Side-chain swaps in a nanobody designed against a Synechococcales DUF3143 domain-containing protein

The starting design is a 116-residue nanobody (VHH) that sits against the β-strands and adjoining loops of its target, a DUF3143 domain-containing protein from Synechococcales. All structures and effects on binding described here are computed, and none is measured.

Target sequence: MTFSGSLEELSALVQQLGLPCHWEHKGAFELCVFDDGVSNLKLNWWPETGALRLVGDPEQRVDVERRLAELLAG

Starting nanobody: EVKLVESGGGLVQPGGSLRLSCAASGSISGFILMGWYRQTPGKQRDLVADIYGDSDPFYGDSVKGRFTISRDNTKNTVYLQMNSLKPEDTAVYYCYGLDDGPGEYWGQGTQVTVSS

Numbering is sequential along each chain and follows no antibody scheme. In CDR1, Ile32 and Leu33 rest on target Trp46 and Val55. CDR2 places Asp50 at target Lys42, Tyr52 near target Phe29 and Asn44, and Phe58 on target Val33. CDR3 runs past target Val55, Arg53 and Arg61, while framework residues meet target Asn40 and the stretch from Gly56 to Gln60. Every swap is in the nanobody, and each mutant is compared with the parent sequence, the best design up to that point.

(1) The swap p.Asp50Tyr is predicted to destabilize the complex. Asp50 in CDR2 forms a salt bridge with target Lys42, whereas the tyrosine mutant has no reliable pose. A bulky, neutral ring probably cannot replace a carboxylate beside this lysine.

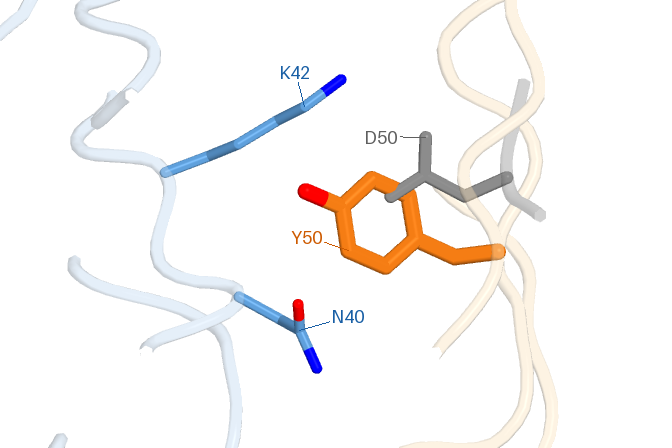
The p.Asp50Tyr swap near target Asn40 and Lys42, with the old side chain gray, the new one orange and target residues blue. The close-ups each come from a single predicted structure, whose polar contacts are dashed; some don't hold up in repeat predictions, and the text doesn't count them.

(2) With p.Tyr52Lys, the complex is predicted to be less stable. This CDR2 tyrosine lies against target Phe29, Lys42 and Asn44 and hydrogen-bonds to Asn44. The mutant cannot be placed with confidence, plausibly because lysine gives up the ring's broad surface and brings a positive charge near Lys42.

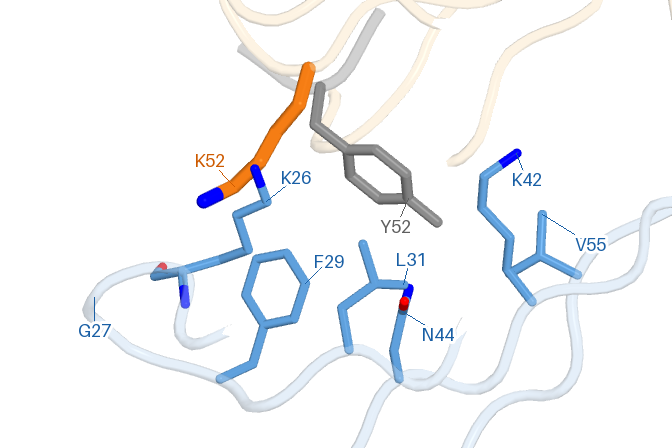
The p.Tyr52Lys swap, overlaid on the parent pose, near target Phe29, Lys42 and Asn44.

(3) Together, p.Ser55Lys and p.Asp100Thr leave predicted stability about the same. CDR2 position 55 has no lasting target contact with either side chain, and threonine in CDR3 loses only the faint touch of Asp100 on target Arg53. Framework Leu47 also leaves target Asn40, at no evident cost.

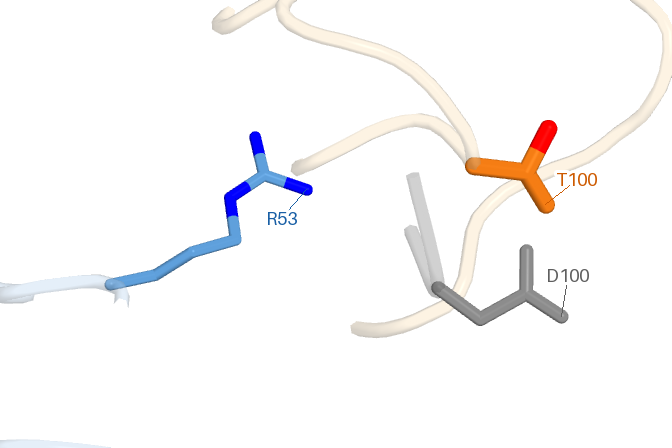
The p.Asp100Thr swap beside target Arg53.

(4) The pair p.Phe58Val and p.Tyr96Arg is predicted to destabilize the complex. The original rings cover target Val33 and Val55, respectively, and no dependable pose emerges without them. Either shrinking the first or charging the second could spoil hydrophobic packing, and this mutant cannot distinguish the two.

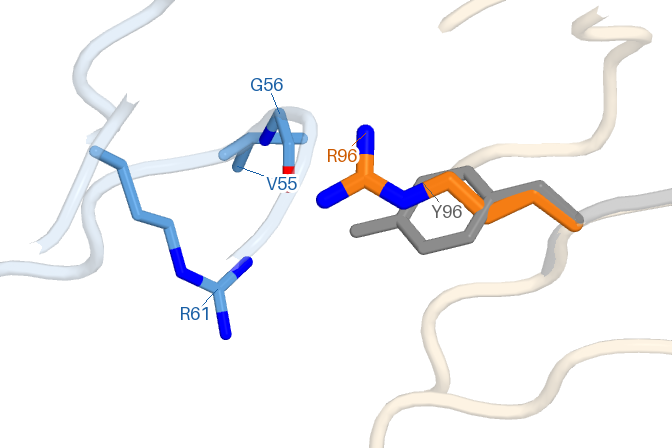
The p.Tyr96Arg swap, overlaid on the parent pose, near target Val55, Gly56 and Arg61.

(5) Little change in stability is predicted for p.Gly101Leu with p.Glu104Asp. Position 101 loses its backbone hydrogen bond to target Arg53, while the shorter acid at 104 moves its salt bridge from target Arg61 to Arg53. Nanobody Ile32 and Pro102 gain packing on target Phe29 and Trp46, and Gln44 stops packing on target Gln60. These gains and losses appear to balance.

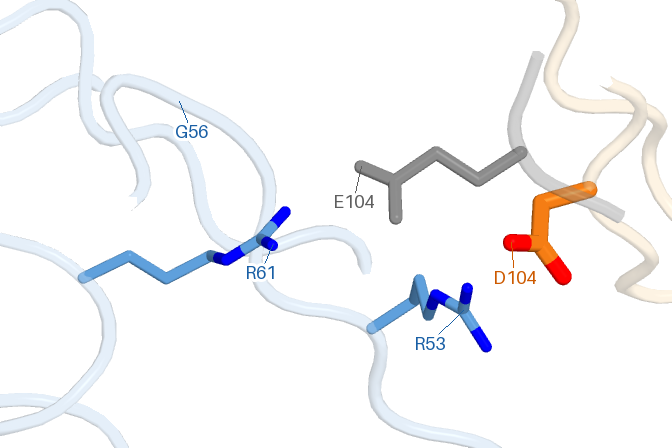
The p.Glu104Asp swap with target Arg53, Gly56 and Arg61.

(6) Combining p.Asp100Asn and p.Pro102Val has essentially no predicted effect on stability, although the pose shifts. Asn100 grazes target Trp46 instead of Arg53. Val102 packs against target Ala51 and Arg53 and forms a backbone hydrogen bond to Arg53, which the proline only brushes. Nanobody Ile32 and Tyr37 gain contacts too, but Gln44, Gly101 and Trp106 lose some, perhaps cancelling the benefit.

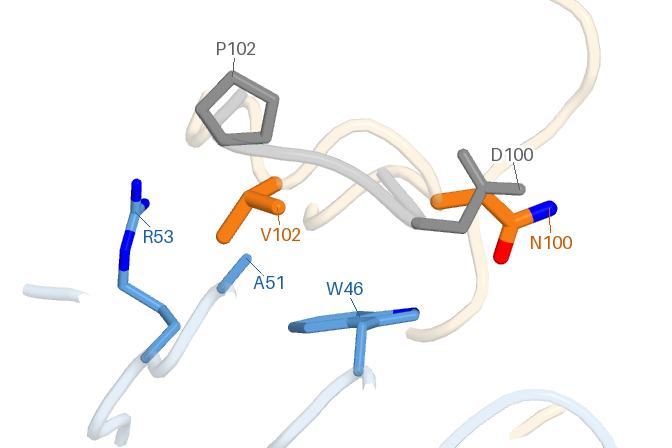
The p.Pro102Val and p.Asp100Asn swaps near target Trp46, Ala51 and Arg53, with the parent overlaid on the new pose.

(7) On its own, p.Asp100Thr is predicted to be neutral. The marginal contact with target Arg53 again disappears, suggesting that this aspartate contributes little despite the nearby positive charge.

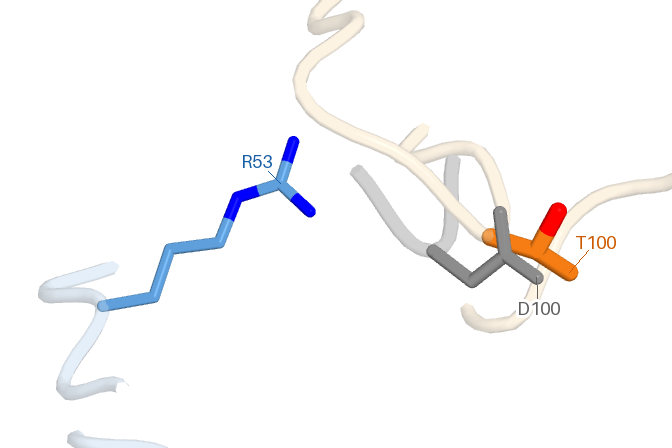
The single p.Asp100Thr swap next to target Arg53.

(8) Destabilization is predicted for p.Leu98Glu. Leu98 in CDR3 packs against target Arg53, and the glutamate mutant finds no settled pose. Although an acid might seem a natural partner for arginine, this position probably needs a nonpolar group against the arginine's hydrocarbon stem.

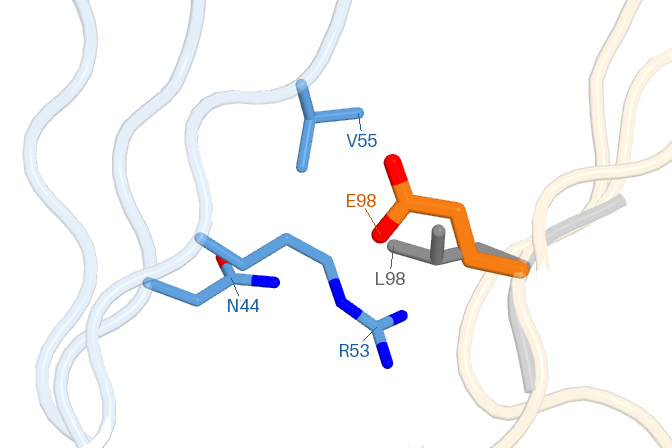
The p.Leu98Glu swap, overlaid on the parent pose, near target Asn44, Arg53 and Val55.

(9) A mutant carrying p.Ser55Lys and p.Tyr96Phe roughly matches the parent sequence in predicted stability. Phenylalanine covers target Val55 as tyrosine does, so the hydroxyl seems dispensable. Lys55 stays clear of the target, while neighboring Asp56 gains a contact with target Lys26.

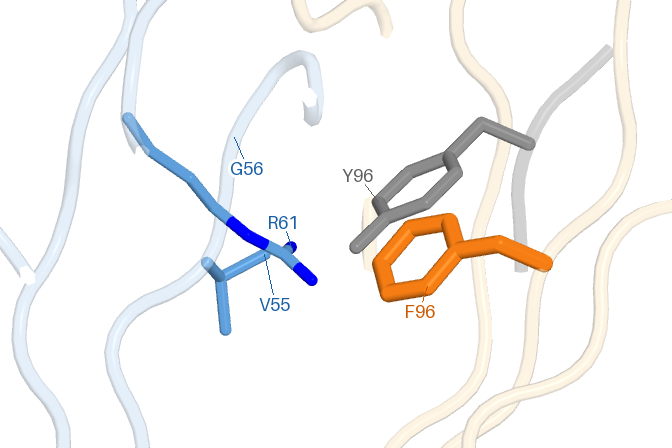
The p.Tyr96Phe swap with target Val55, Gly56 and Arg61.

(10) Pairing p.Tyr96Phe with p.Asp100Val is predicted neither to stabilize nor to destabilize the complex. The ring remains on target Val55, and Val100 drops the slight contact with target Arg53. Nanobody Gly103 gains a backbone hydrogen bond to that arginine, while Leu47 loses its packing on target Asn40.

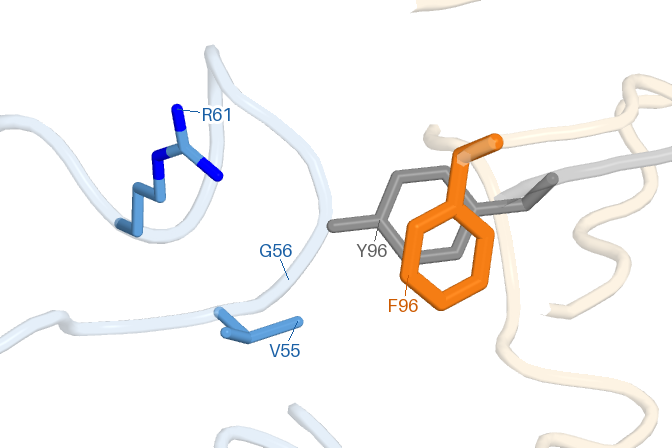
The p.Tyr96Phe swap in this double mutant, near target Val55, Gly56 and Arg61.

(11) The swaps p.Asp50Tyr and p.Gly101Tyr lower the predicted stability of the complex. In the parent sequence these positions supply the salt bridge to target Lys42 and a backbone hydrogen bond to target Arg53; the mutant's placement is uncertain. Since p.Asp50Tyr is unfavorable alone, the effect of Tyr101 remains unknown.

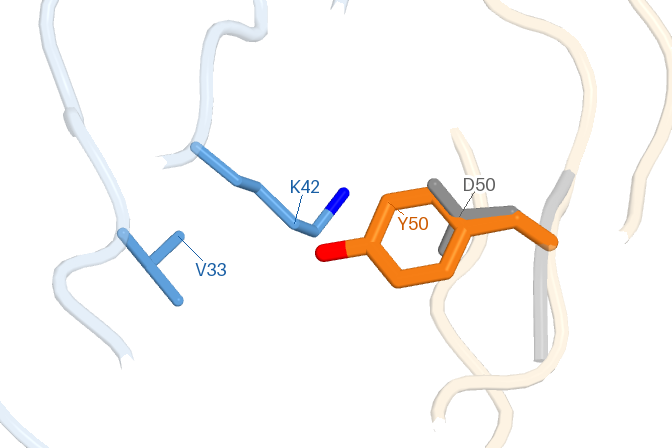
The p.Asp50Tyr swap, overlaid on the parent pose, near target Val33 and Lys42.

(12) Predicted stability hardly moves with p.Ser55Arg and p.Gly103Phe. Position 55 still has no regular partner, and Phe103 only skims target Arg53, as the glycine does. Both sites seem to have room for a large side chain but little for it to grip.

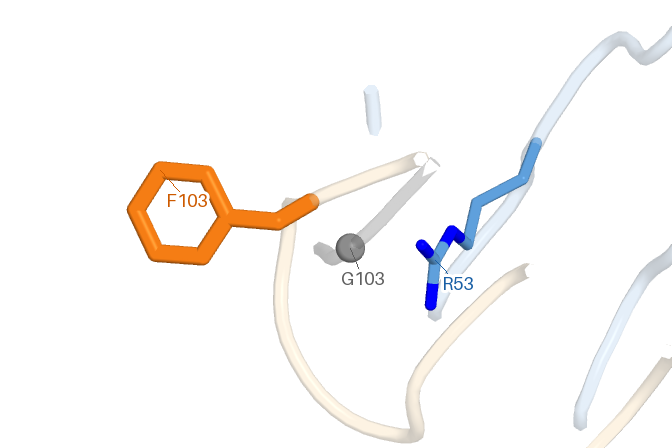
The p.Gly103Phe swap beside target Arg53.

(13) Introducing p.Leu33Val and p.Glu104Trp is predicted to destabilize the complex. The first shortens the CDR1 side chain on target Val55, and the second removes the acid paired with target Arg61. No trustworthy pose results, and either change could be responsible.

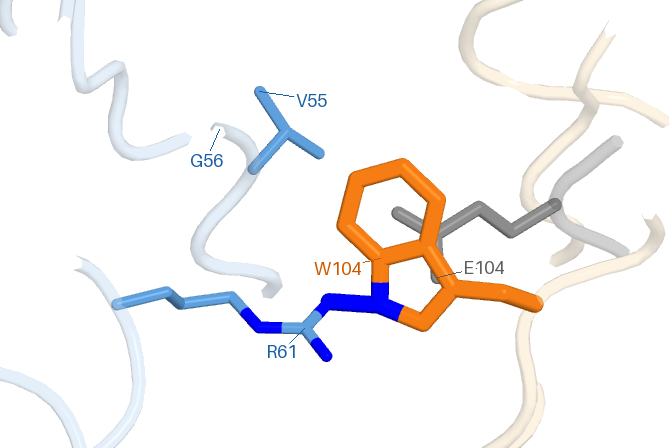
The p.Glu104Trp swap near target Val55, Gly56 and Arg61.

(14) A less stable complex is predicted for p.Leu33Gly with p.Asp50Thr. Glycine has no side chain to lay on target Val55, and threonine has no charge to offer target Lys42. The pose becomes uncertain, consistent with a need for either or both of the original contacts.

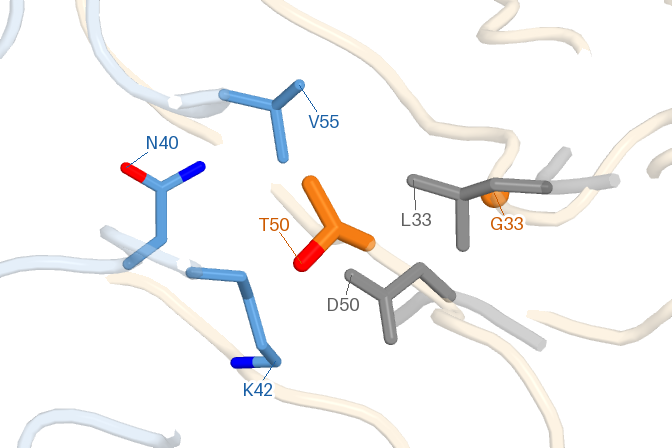
The p.Asp50Thr and p.Leu33Gly swaps with target Asn40, Lys42 and Val55.

(15) Alone, p.Tyr96Arg is predicted to destabilize the complex. The ring on target Val55 gives way to a positive side chain near target Arg61, and the mutant has no well-defined pose. Given that phenylalanine is tolerated, the site probably favors an uncharged ring. This swap could also account for mutant 4, leaving the role of Phe58 unresolved.

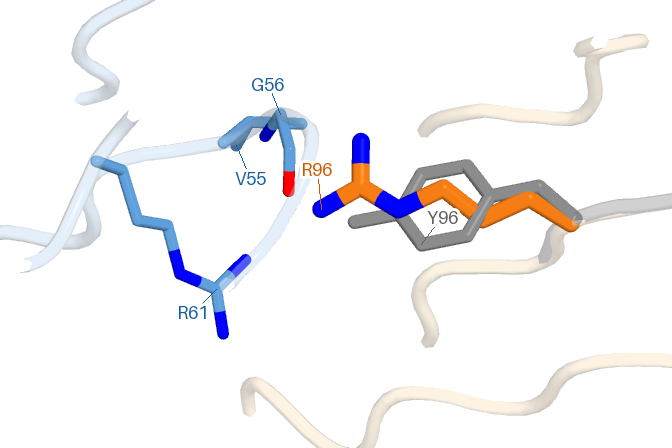
The single p.Tyr96Arg swap, overlaid on the parent pose, near target Val55, Gly56 and Arg61.

(16) The CDR3 swaps p.Gly101Ser and p.Gly103Ala are predicted to stabilize the complex greatly. Their own contacts do not explain this: Ser101 loses the backbone hydrogen bond to target Arg53, and Ala103, like the glycine, only grazes that residue. The pose shifts, bringing nanobody Ile32 onto target Phe29 and letting Tyr37 hydrogen-bond to the backbone of target Gly56. Nanobody Gln44 and Trp106 lose their packing on target Gln60 and Pro58, and Asp46 approaches the like-charged target Asp57. Replacing the glycines may restrict the loop to a favorable shape, but neither swap is tested alone. Both are carried forward in the new parent sequence.

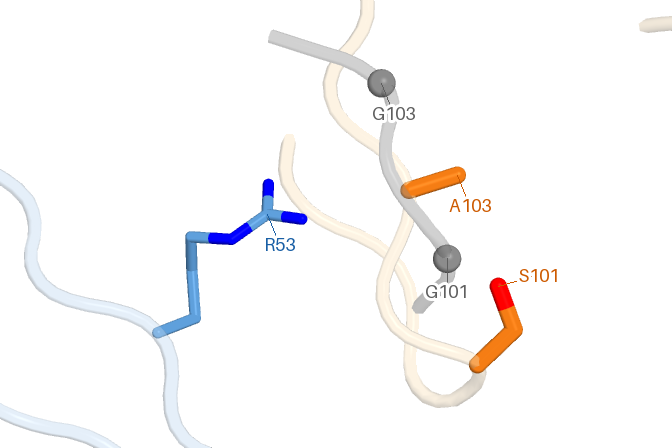
The p.Gly101Ser and p.Gly103Ala swaps beside target Arg53.

(17) In this background, p.Asp99Val is predicted to destabilize the complex severely. Asp99 now makes only a glancing contact with target Trp46, and valine makes no persistent one. So small a loss does not explain the result; the aspartate may instead help shape CDR3.

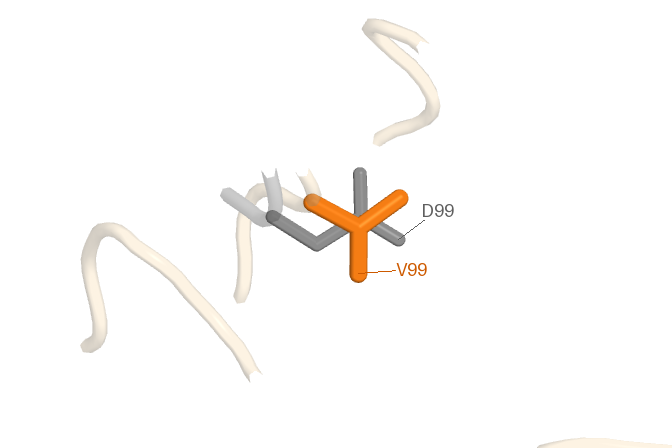
The p.Asp99Val swap, with no target residue close enough to be drawn.

(18) A large loss of stability is predicted for p.Tyr52Phe with p.Glu104Leu. In the parent sequence, Tyr52 lies against target Phe29, Leu31, Lys42 and Asn44 and hydrogen-bonds to Asn44, while Glu104 forms salt bridges with target Arg53 and Arg61. The swaps remove the hydroxyl and the charge, and no convincing pose remains. Either polar group, or both, may be needed.

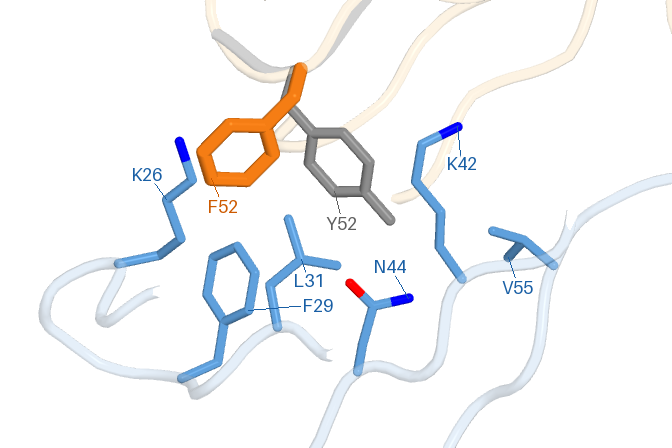
The p.Tyr52Phe swap, overlaid on the parent pose, near target Phe29, Leu31, Lys42 and Asn44.

(19) The swap p.Pro57Ala is predicted to stabilize the complex greatly. Neither residue at this CDR2 position holds a contact with the target, so the effect appears indirect. Neighboring Phe58 moves from target Asn40 onto target Val33, and Pro102 gains a backbone hydrogen bond to target Arg53. Removing the proline may free the backbone to seat Phe58 on a more hydrophobic partner. The swap is kept.

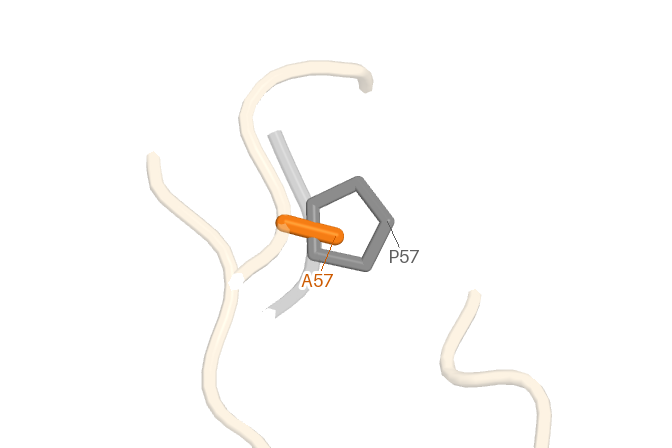
The p.Pro57Ala swap, with no target residue near enough to be shown.

The best design overall carries p.Pro57Ala, p.Gly101Ser and p.Gly103Ala. Its complex is predicted to be far more stable than the starting one, and its interface is modelled with confidence.

Final nanobody: EVKLVESGGGLVQPGGSLRLSCAASGSISGFILMGWYRQTPGKQRDLVADIYGDSDAFYGDSVKGRFTISRDNTKNTVYLQMNSLKPEDTAVYYCYGLDDSPAEYWGQGTQVTVSS

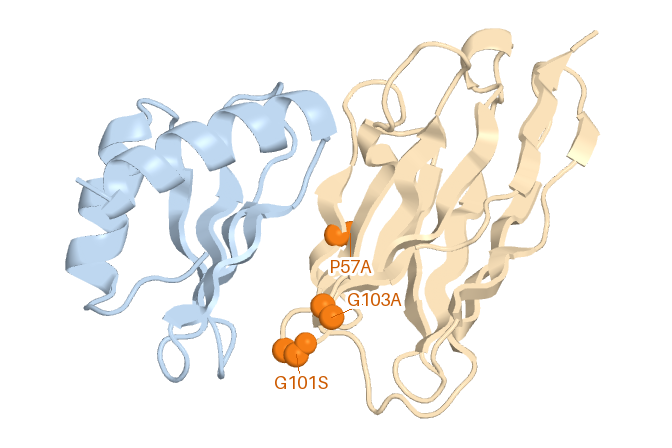
The final complex, with the target pale blue, the nanobody pale orange and the side chains that differ from the start as orange spheres.

Against this target, the predictions favor nonpolar cover for the strands, with acids placed at particular basic residues. In CDR2, that means Asp50 opposite target Lys42, and Tyr52 across target Phe29 and Leu31 with a hydrogen bond to Asn44. In CDR3, they favor a nonpolar Leu98 against target Arg53, an acid at 104 within reach of target Arg53 or Arg61, and an aromatic ring at 96, although that ring's contact with target Val55 is not evident in the final pose. Nanobody Ile32, Leu33, Phe58 and Pro102 complete the packing over target Trp46, Val55, Val33 and Ala51. The evidence for Leu33, Phe58 and Glu104 comes only from double swaps, and the other packing roles are read from the modelled contacts.

The predicted gains come from small side chains with little or no target contact: Ala57, and Ser101 together with Ala103. Positions 55 and 100 tolerate varied chemistry in the starting background. The predictions argue against lysine at 52, arginine at 96, glutamate at 98, losing the acid at 50 or 104, and replacing Asp99 with valine, however peripheral that aspartate looks.